Scientist: A phenylalanine sits at the end of a helix on our target, large ribosomal subunit protein uL22c, next to a strip of valine, leucine and glutamate side chains. What does a minibinder need to cover that surface?

The target sequence is: MGNVIKSQVGAQALGKNVRVSVTKMQRIIDRIRNCSYEEALVLLEFMPYRACYPVSQLVLSAAANASNNLGLNKSDLFVSKAWVDNSKYLRRFRPRAQGRGYPIKKPTCKVTIQLSSKSIEK

The starting binder, 63 residues long, is: DRRVERMERRFERLIRRAEEKGMFGFARALRKISKILMKMMRRGRGERRAKRFAAFAERYINQ

Predicted starting complex, target first:
């Protein structure tokens, strides 16, 4: 056993179809990665971007999951992982004659936030 | 000028209350951001944002 893996327990929250481009969302996510739970909330409330609200909701949800389901102390949580994926375009018609529609692309993204506990040291 | 001074005192009270509750990480983040907001307010900008942020901090501390 050459690897000693730190025991980090955490919870995730996933936001689908967030109406922000991947590029803009990535900037927000990069700012909060590795921040403590509390610092992340403060930063998200401070930053002047519309996408900060859905991200803050995800952070709150992940923290509630960690607290309620795993018994973790929210003050010990930090953003251990955060990433953005492209989301599918929302199609507003069925593949039938009436569903030909016009090719409107609505940029959305998928955001995943993971909070983990910092309680590693003995 | 009075508005800036009043908001500065509001943030300092919030920071102190967070520290009294043991929310040291939050207090440190709050102090950092409050300094930025106060700088903006001295330039005549961001009063609404500072008020909104202070209200958020107050709600978080009082949870």
């Amino acid at each position: 056993m050459g690897n000693v893996i730190k025991s980090q327990v955490g919870a995730q929250a996933l936001g689908k179809n967030v109406r922000v481009s991947v590029t803009k969302m990535q900037r927000i996510i990069d700012r909060i990665r590795n921040c403590s739970y509390e610092e992340a909330l403060v930063l998200l409330e401070f930053m002047p971007y519309r996408a900060c609200y859905p991200v803050s909701q995800l952070v709150l949800s992940a923290a509630a999951n960690a607290s309620n389901n795993l018994g973790l102390n929210k003050s010990d949580l930090f953003v251990s992982k955060a990433w953005v994926d492209n989301s599918k375009y929302l199609r507003r018609f069925r593949p039938r004659a009436q569903g030909r529609g016009y090719p409107i692309k609505k940029p959305t993204c998928k955001v995943t936030i993971q909070l983990s506990s910092k309680s590693i040291e003995k | 000028d009075r508005r800036v001074e009043r908001m500065e005192r509001r943030f300092e009270r919030l920071i102190r209350r967070a520290e009294e509750k043991g929310m040291f990480g939050f207090a440190r983040a709050l102090r950092k951001i409050s300094k930025i907001l106060m700088k903006m307010m001295r330039r005549g900008r961001g009063e609404r944002r500072a008020k909104r942020f202070a209200a958020f901090a107050e709600r978080y501390i009082n949870q």

Colleague: The binder lays its second and third helices along that strip, from target Glu38 to that phenylalanine, Phe46. All structures and outcomes here are computed rather than measured, with each effect coming from a comparison of scores for predicted interfaces. Each round starts from the running best, and substitutions carry forward only if they improve on it.

Scientist: Round one is Phe53→Leu in the binder's third helix, where the ring rests against target Val42, Glu45 and Phe46. What happens?

Colleague: The variant outperforms the start by a wide margin in silico and becomes the running best. Leucine still meets target Val42 and Glu45 but leaves Phe46. A smaller hydrophobic side chain may let the helices settle together more comfortably.

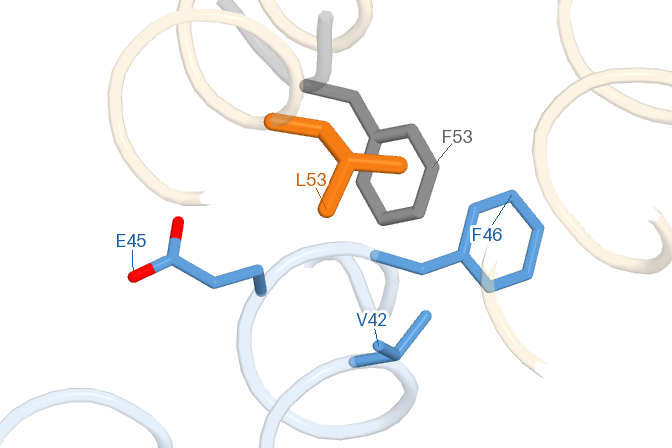
Binder Phe53→Leu beside target Val42, Glu45 and Phe46, with the old side chain gray, the new one orange and target residues blue. The close-ups each come from a single predicted structure, whose polar contacts are dashed; a bond that most other predictions lack is treated as absent in the text.

Scientist: Next come Phe26→Leu, Leu37→Val and Tyr60→Asn. Binder Phe26 touches target Glu38 and Val42, with a backbone hydrogen bond to Glu38. Binder Leu37 meets target Phe46, while Tyr60 covers target Tyr37, Glu38 and Leu41 and hydrogen-bonds to that glutamate.

Colleague: The modelled interaction gets weaker. Binder Leu26 only leans on target Glu38, Val37 keeps target Phe46, and Asn60 has no lasting partner, though binder Phe56 gains target Val42. Shrinking three side chains probably leaves less surface covered, but their effects can't be separated.

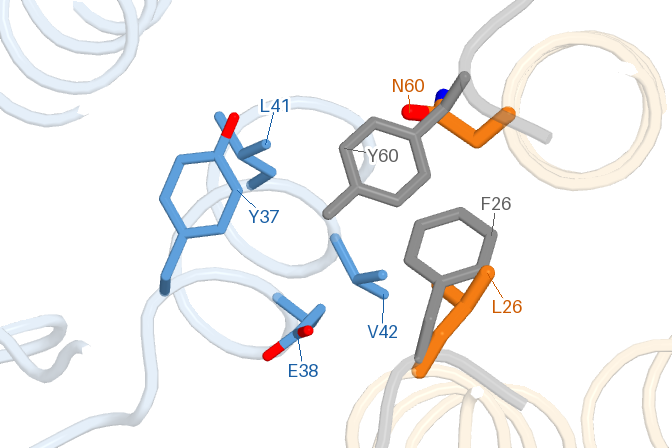
Binder Phe26→Leu and Tyr60→Asn with target Tyr37, Glu38, Leu41 and Val42.

Scientist: What about Ile36→Lys, Met40→Glu and Tyr60→Arg? Binder Ile36 lies against target Phe46, Met40 grazes it, and Tyr60 sits as before.

Colleague: That set is predicted to be very damaging. Binder Lys36 still reaches target Phe46, Glu40 makes no stable contact, and Arg60 trades the tyrosine's contacts for a hydrogen bond to target Tyr37. Charged groups may be poor replacements along this largely nonpolar strip.

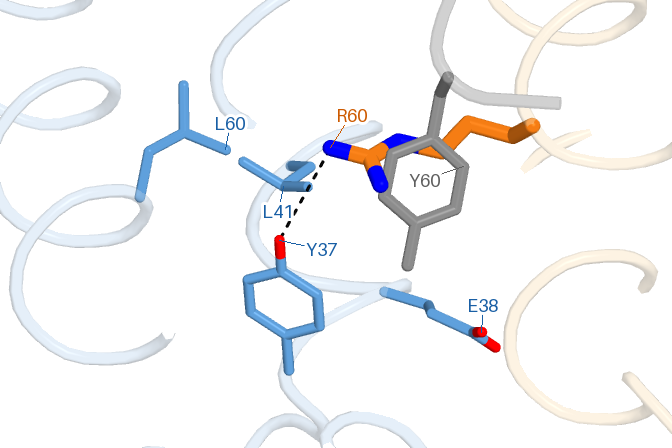
Binder Tyr60→Arg with target Tyr37, Glu38 and Leu41.

Scientist: Round four is Gly25→His, in the binder's second helix. The glycine only brushes target Glu38.

Colleague: This is expected to enhance affinity, and it joins the running best. Histidine rests on target Ser36, in the loop just before the helix, and binder Arg49 picks up target Pro48. The added side chain seems to extend the interface to a spot glycine cannot reach.

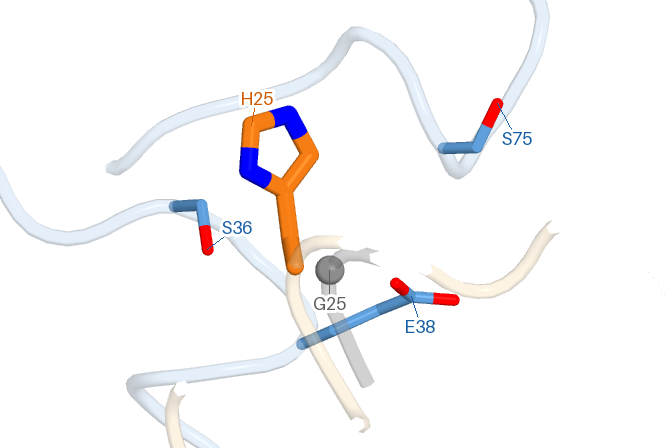
Binder Gly25→His with target Ser36, Glu38 and Ser75.

Scientist: Then Phe24→Met, Leu37→Met and Arg52→Leu. Binder Phe24 has no regular partner, Leu37 touches target Phe46, and Arg52 forms a salt bridge with target Glu45 and a hydrogen bond to its backbone.

Colleague: The result is far inferior by the score. The binder can't be placed reliably, so there are no new contacts to read. Leucine can make neither of the arginine's polar bonds, a plausible cause, although the other substitutions may contribute.

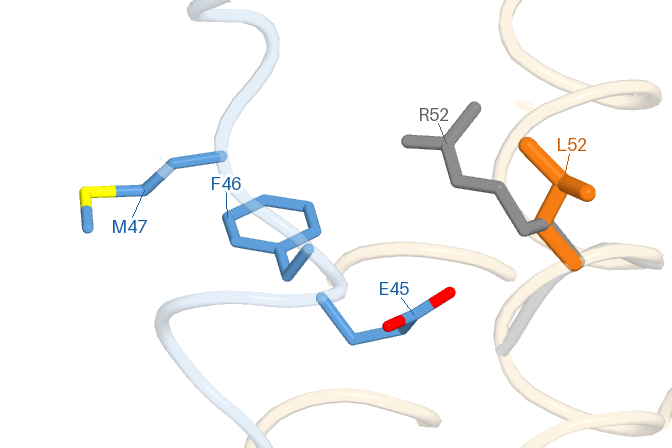
Binder Arg52→Leu laid onto the earlier design's pose, with target Glu45, Phe46 and Met47.

Scientist: How does Leu53→Asn fare? In the running best, that leucine sits against target Glu45.

Colleague: It underperforms badly in silico, and the binder's placement becomes uncertain. Asparagine is close to leucine in size but polar, and shielding an amide from water is costly without hydrogen-bond partners. The position apparently needs hydrophobic character as well as modest size.

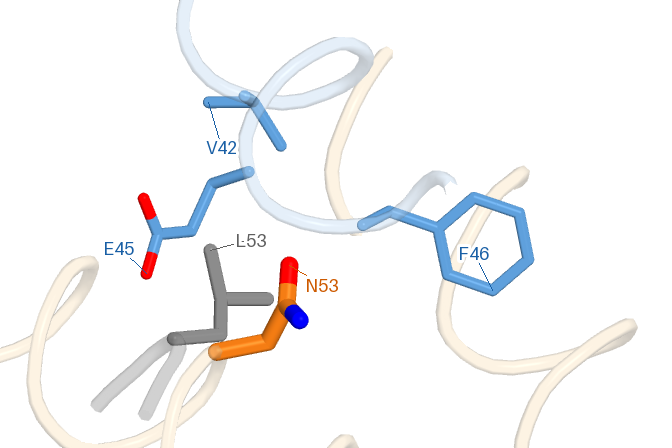
Binder Leu53→Asn with target Val42, Glu45 and Phe46.

Scientist: Round seven combines Met23→Lys, Phe24→Tyr and Tyr60→Phe. Met23, in a binder loop, skims target Glu38, and Phe24 has no steady contact. Binder Tyr60 lies on target Glu38 and Leu41, hydrogen-bonding to the former.

Colleague: The modelled interaction gets stronger, so all three carry forward. Binder Lys23 and Tyr24 graze target Glu38, Phe60 covers target Tyr37, Glu38 and Leu41, and binder His25 gains a backbone hydrogen bond to that glutamate. This end of the interface may seat better, but no single substitution can take the credit.

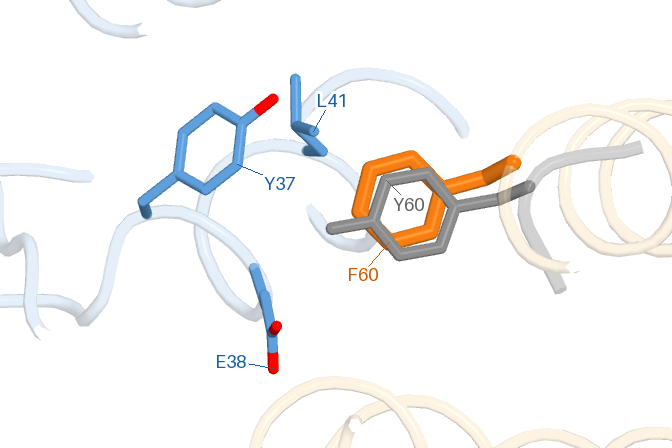
Binder Tyr60→Phe with target Tyr37, Glu38 and Leu41.

Scientist: And Leu30→Val, Leu37→Asp and Phe56→Trp? Binder Leu30 just reaches target Val42, Leu37 meets target Phe46, and Phe56 presses on target Leu41 and Glu45.

Colleague: Together they are expected to reduce affinity sharply, and no dependable arrangement emerges. A carboxylate beside the target's phenylalanine could be responsible, as could crowding by tryptophan or looser packing around valine.

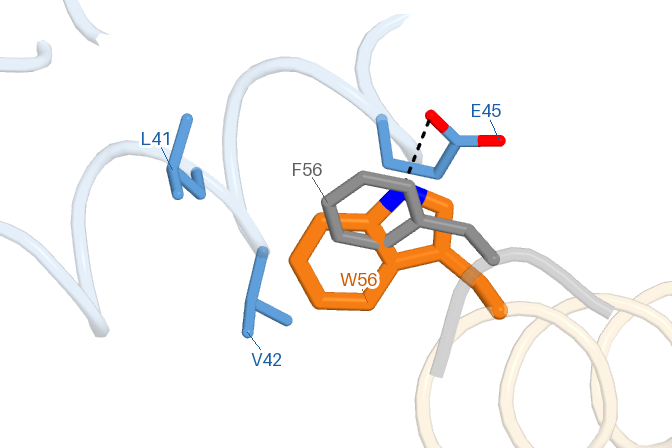
Binder Phe56→Trp with target Leu41, Val42 and Glu45.

Scientist: Round nine is His25→Gly. The histidine now touches target Ser36 and Glu38, with a backbone hydrogen bond to the latter.

Colleague: Glycine is inferior by the score. Only a faint contact with target Glu38 remains, which agrees with round four and suggests that the histidine's reach matters.

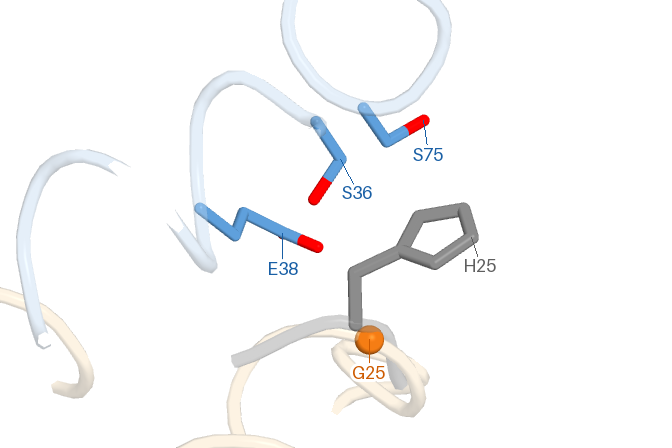
Binder His25→Gly with target Ser36, Glu38 and Ser75.

Scientist: What of Phe60→Tyr, where the ring covers target Tyr37, Glu38 and Leu41?

Colleague: It is predicted to be tolerated, with essentially no change, so Phe60 stays. Tyrosine keeps target Glu38 and Leu41 and hydrogen-bonds to the glutamate, but leaves Tyr37. Binder Arg49 gains target Pro48, while binder His25 loses its backbone bond. Either ring seems to serve, so the gain in round seven may owe more to the other substitutions.

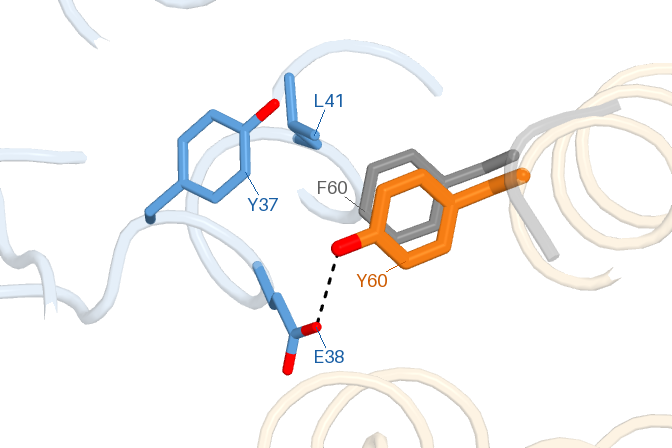
Binder Phe60→Tyr with target Tyr37, Glu38 and Leu41.

Scientist: Next are Leu37→Asp, Arg49→His and Phe60→Asn. Binder Leu37 leans on target Phe46, Arg49 hydrogen-bonds to that residue's backbone, and Phe60 spans target Tyr37, Glu38 and Leu41.

Colleague: The modelled interaction gets much weaker, with no trustworthy placement of the binder. Two hydrophobic side chains turn polar, and histidine is shorter than arginine, so both ends of the interface may suffer at once.

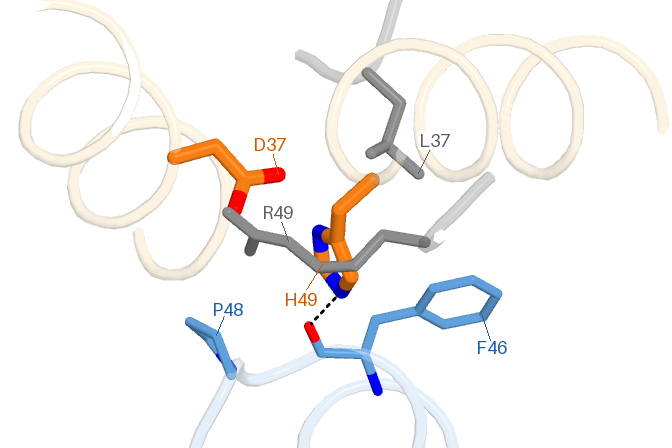
Binder Arg49→His and Leu37→Asp with target Phe46 and Pro48.

Scientist: Round twelve makes one substitution, Leu37→Phe, at that same contact with target Phe46.

Colleague: It underperforms in silico. The new ring still meets target Phe46, but binder Lys32 loses its salt bridge to target Glu39, and binder Arg52 its hydrogen bond to the backbone of target Glu45. The extra bulk may shift the binder enough to disturb those polar links.

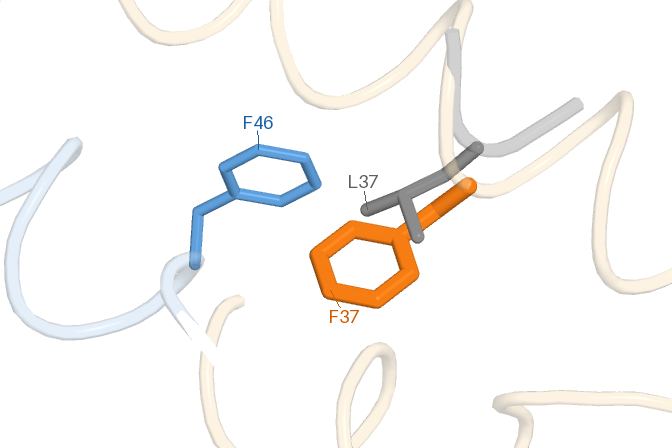
Binder Leu37→Phe with target Phe46.

Scientist: How about Lys23→Tyr in the binder's loop? The lysine hardly reaches target Glu38.

Colleague: The two are about level by the score, and Lys23 stays. Tyrosine makes fuller contact with target Glu38, but more contact at this edge apparently adds little.

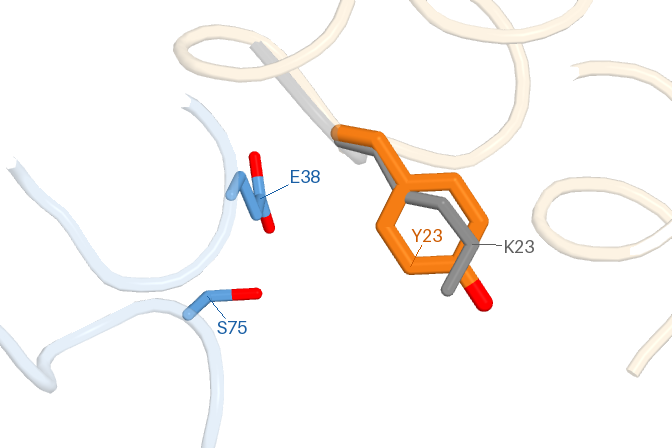
Binder Lys23→Tyr with target Glu38 and Ser75.

Scientist: And His25→Val, replacing the ring that lies on target Ser36 and Glu38?

Colleague: That is expected to reduce affinity. Valine touches target Glu38 but lacks both the Ser36 contact and the backbone hydrogen bond. Since round ten loses that bond at no evident cost, reaching the serine is the likelier advantage of histidine over valine and glycine.

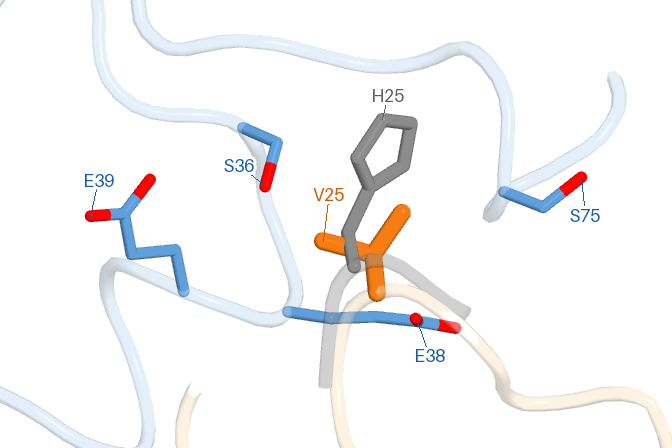
Binder His25→Val with target Ser36, Glu38, Glu39 and Ser75.

Scientist: Round fifteen brings Arg13→Glu, Lys23→Met and Ile33→Tyr. Arg13, in the binder's first helix, has no stable target contact. Binder Lys23 brushes target Glu38, and Ile33 nestles against target Val42, Leu43 and Phe46.

Colleague: The set is predicted to be tolerated without gain, so the running best stands. Binder Glu13 and Met23 behave like their predecessors, while Tyr33 keeps target Leu43 and Phe46 but leaves Val42. The binder's His25 backbone bond and Lys32 salt bridge go, and its Arg49 gains target Pro48. Position 33 seems to have room for a ring, though opposing effects could be cancelling.

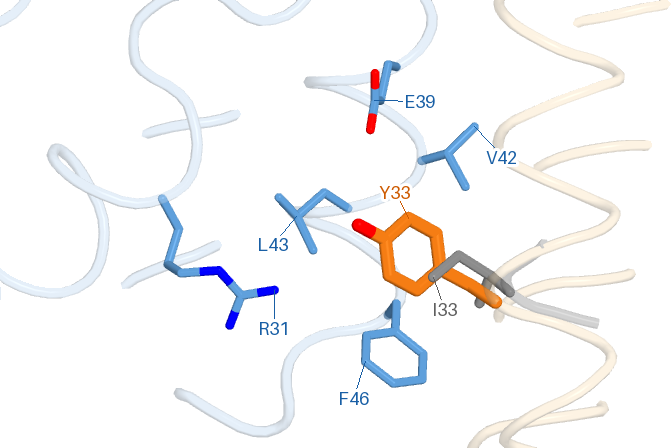
Binder Ile33→Tyr with target Glu39, Val42, Leu43 and Phe46.

Scientist: What does Phe56→His do? That ring, in the binder's third helix, rests on target Leu41 and Glu45.

Colleague: It is predicted to be severely damaging, and the complex is too uncertain to assign contacts. Histidine is smaller and more polar, so it probably makes a poor cover for the leucine and the nonpolar stem of the glutamate.

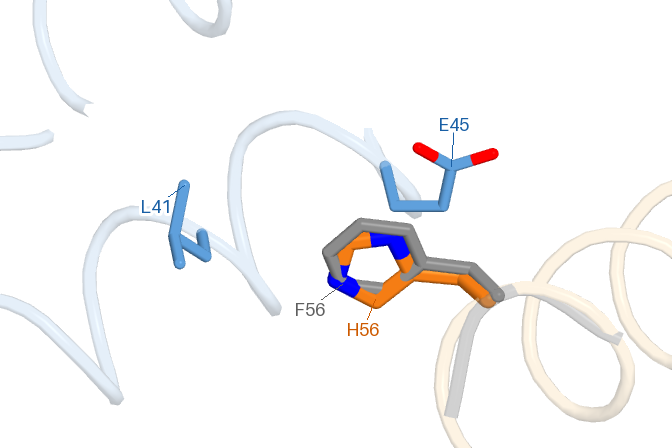
Binder Phe56→His laid onto the earlier design's pose, with target Leu41 and Glu45.

Scientist: And Phe26→His, in the second helix? The phenylalanine lies across target Glu38 and Val42 and has a backbone hydrogen bond to Glu38.

Colleague: The variant is far inferior by the score and has no reliable docked position. Histidine could in principle make the same backbone bond, so the likelier loss is hydrophobic packing over target Val42.

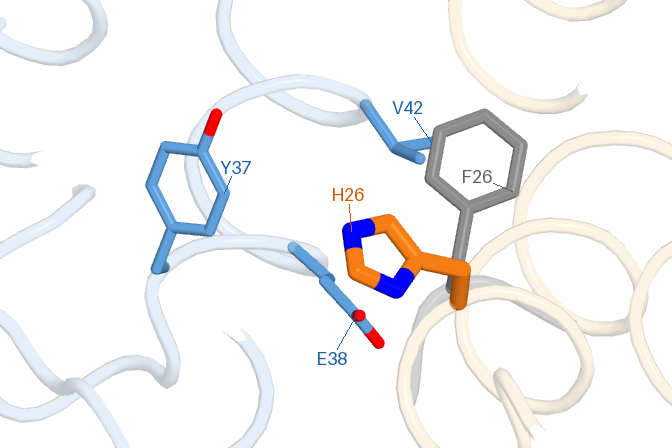
Binder Phe26→His laid onto the earlier design's pose, with target Tyr37, Glu38 and Val42.

Scientist: Which design ranks highest overall?

Colleague: The one from round seven, which far outperforms the start in silico. It carries Met23→Lys, Phe24→Tyr, Gly25→His, Phe53→Leu and Tyr60→Phe, and its interface is predicted with confidence.

Its sequence is: DRRVERMERRFERLIRRAEEKGKYHFARALRKISKILMKMMRRGRGERRAKRLAAFAERFINQ

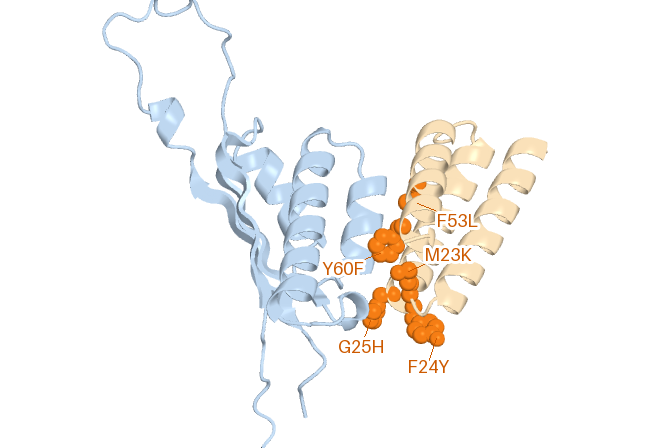
The whole final complex, with the target pale blue, the binder pale orange and side chains that differ from the start as orange spheres.

Scientist: So what does this target want from a binder?

Colleague: The predictions favor a hydrophobic face of well-matched size along the target helix. Single substitutions make the clearest case for binder Phe26 over target Glu38 and Val42, binder Phe56 over target Leu41 and Glu45, and leucine rather than phenylalanine at binder positions 53 and 37. Binder Ala29 and Ile33 complete that face, and position 60 takes phenylalanine or tyrosine.

At the rim, they favor binder His25 reaching target Ser36. The best design also pairs binder Arg52 with target Glu45, binder Arg49 with the backbone of target Phe46, and binder Lys32 with target Glu39, though none of those three is changed alone. Binder position 23 looks permissive.

They disfavor polar replacements such as histidine at binder positions 26 and 56 or asparagine at 53, and small residues at 25. On the less direct evidence of combined substitutions, they also argue against placing charges beside target Phe46 at binder positions 36, 37 and 40, or giving up the aromatic ring at 60.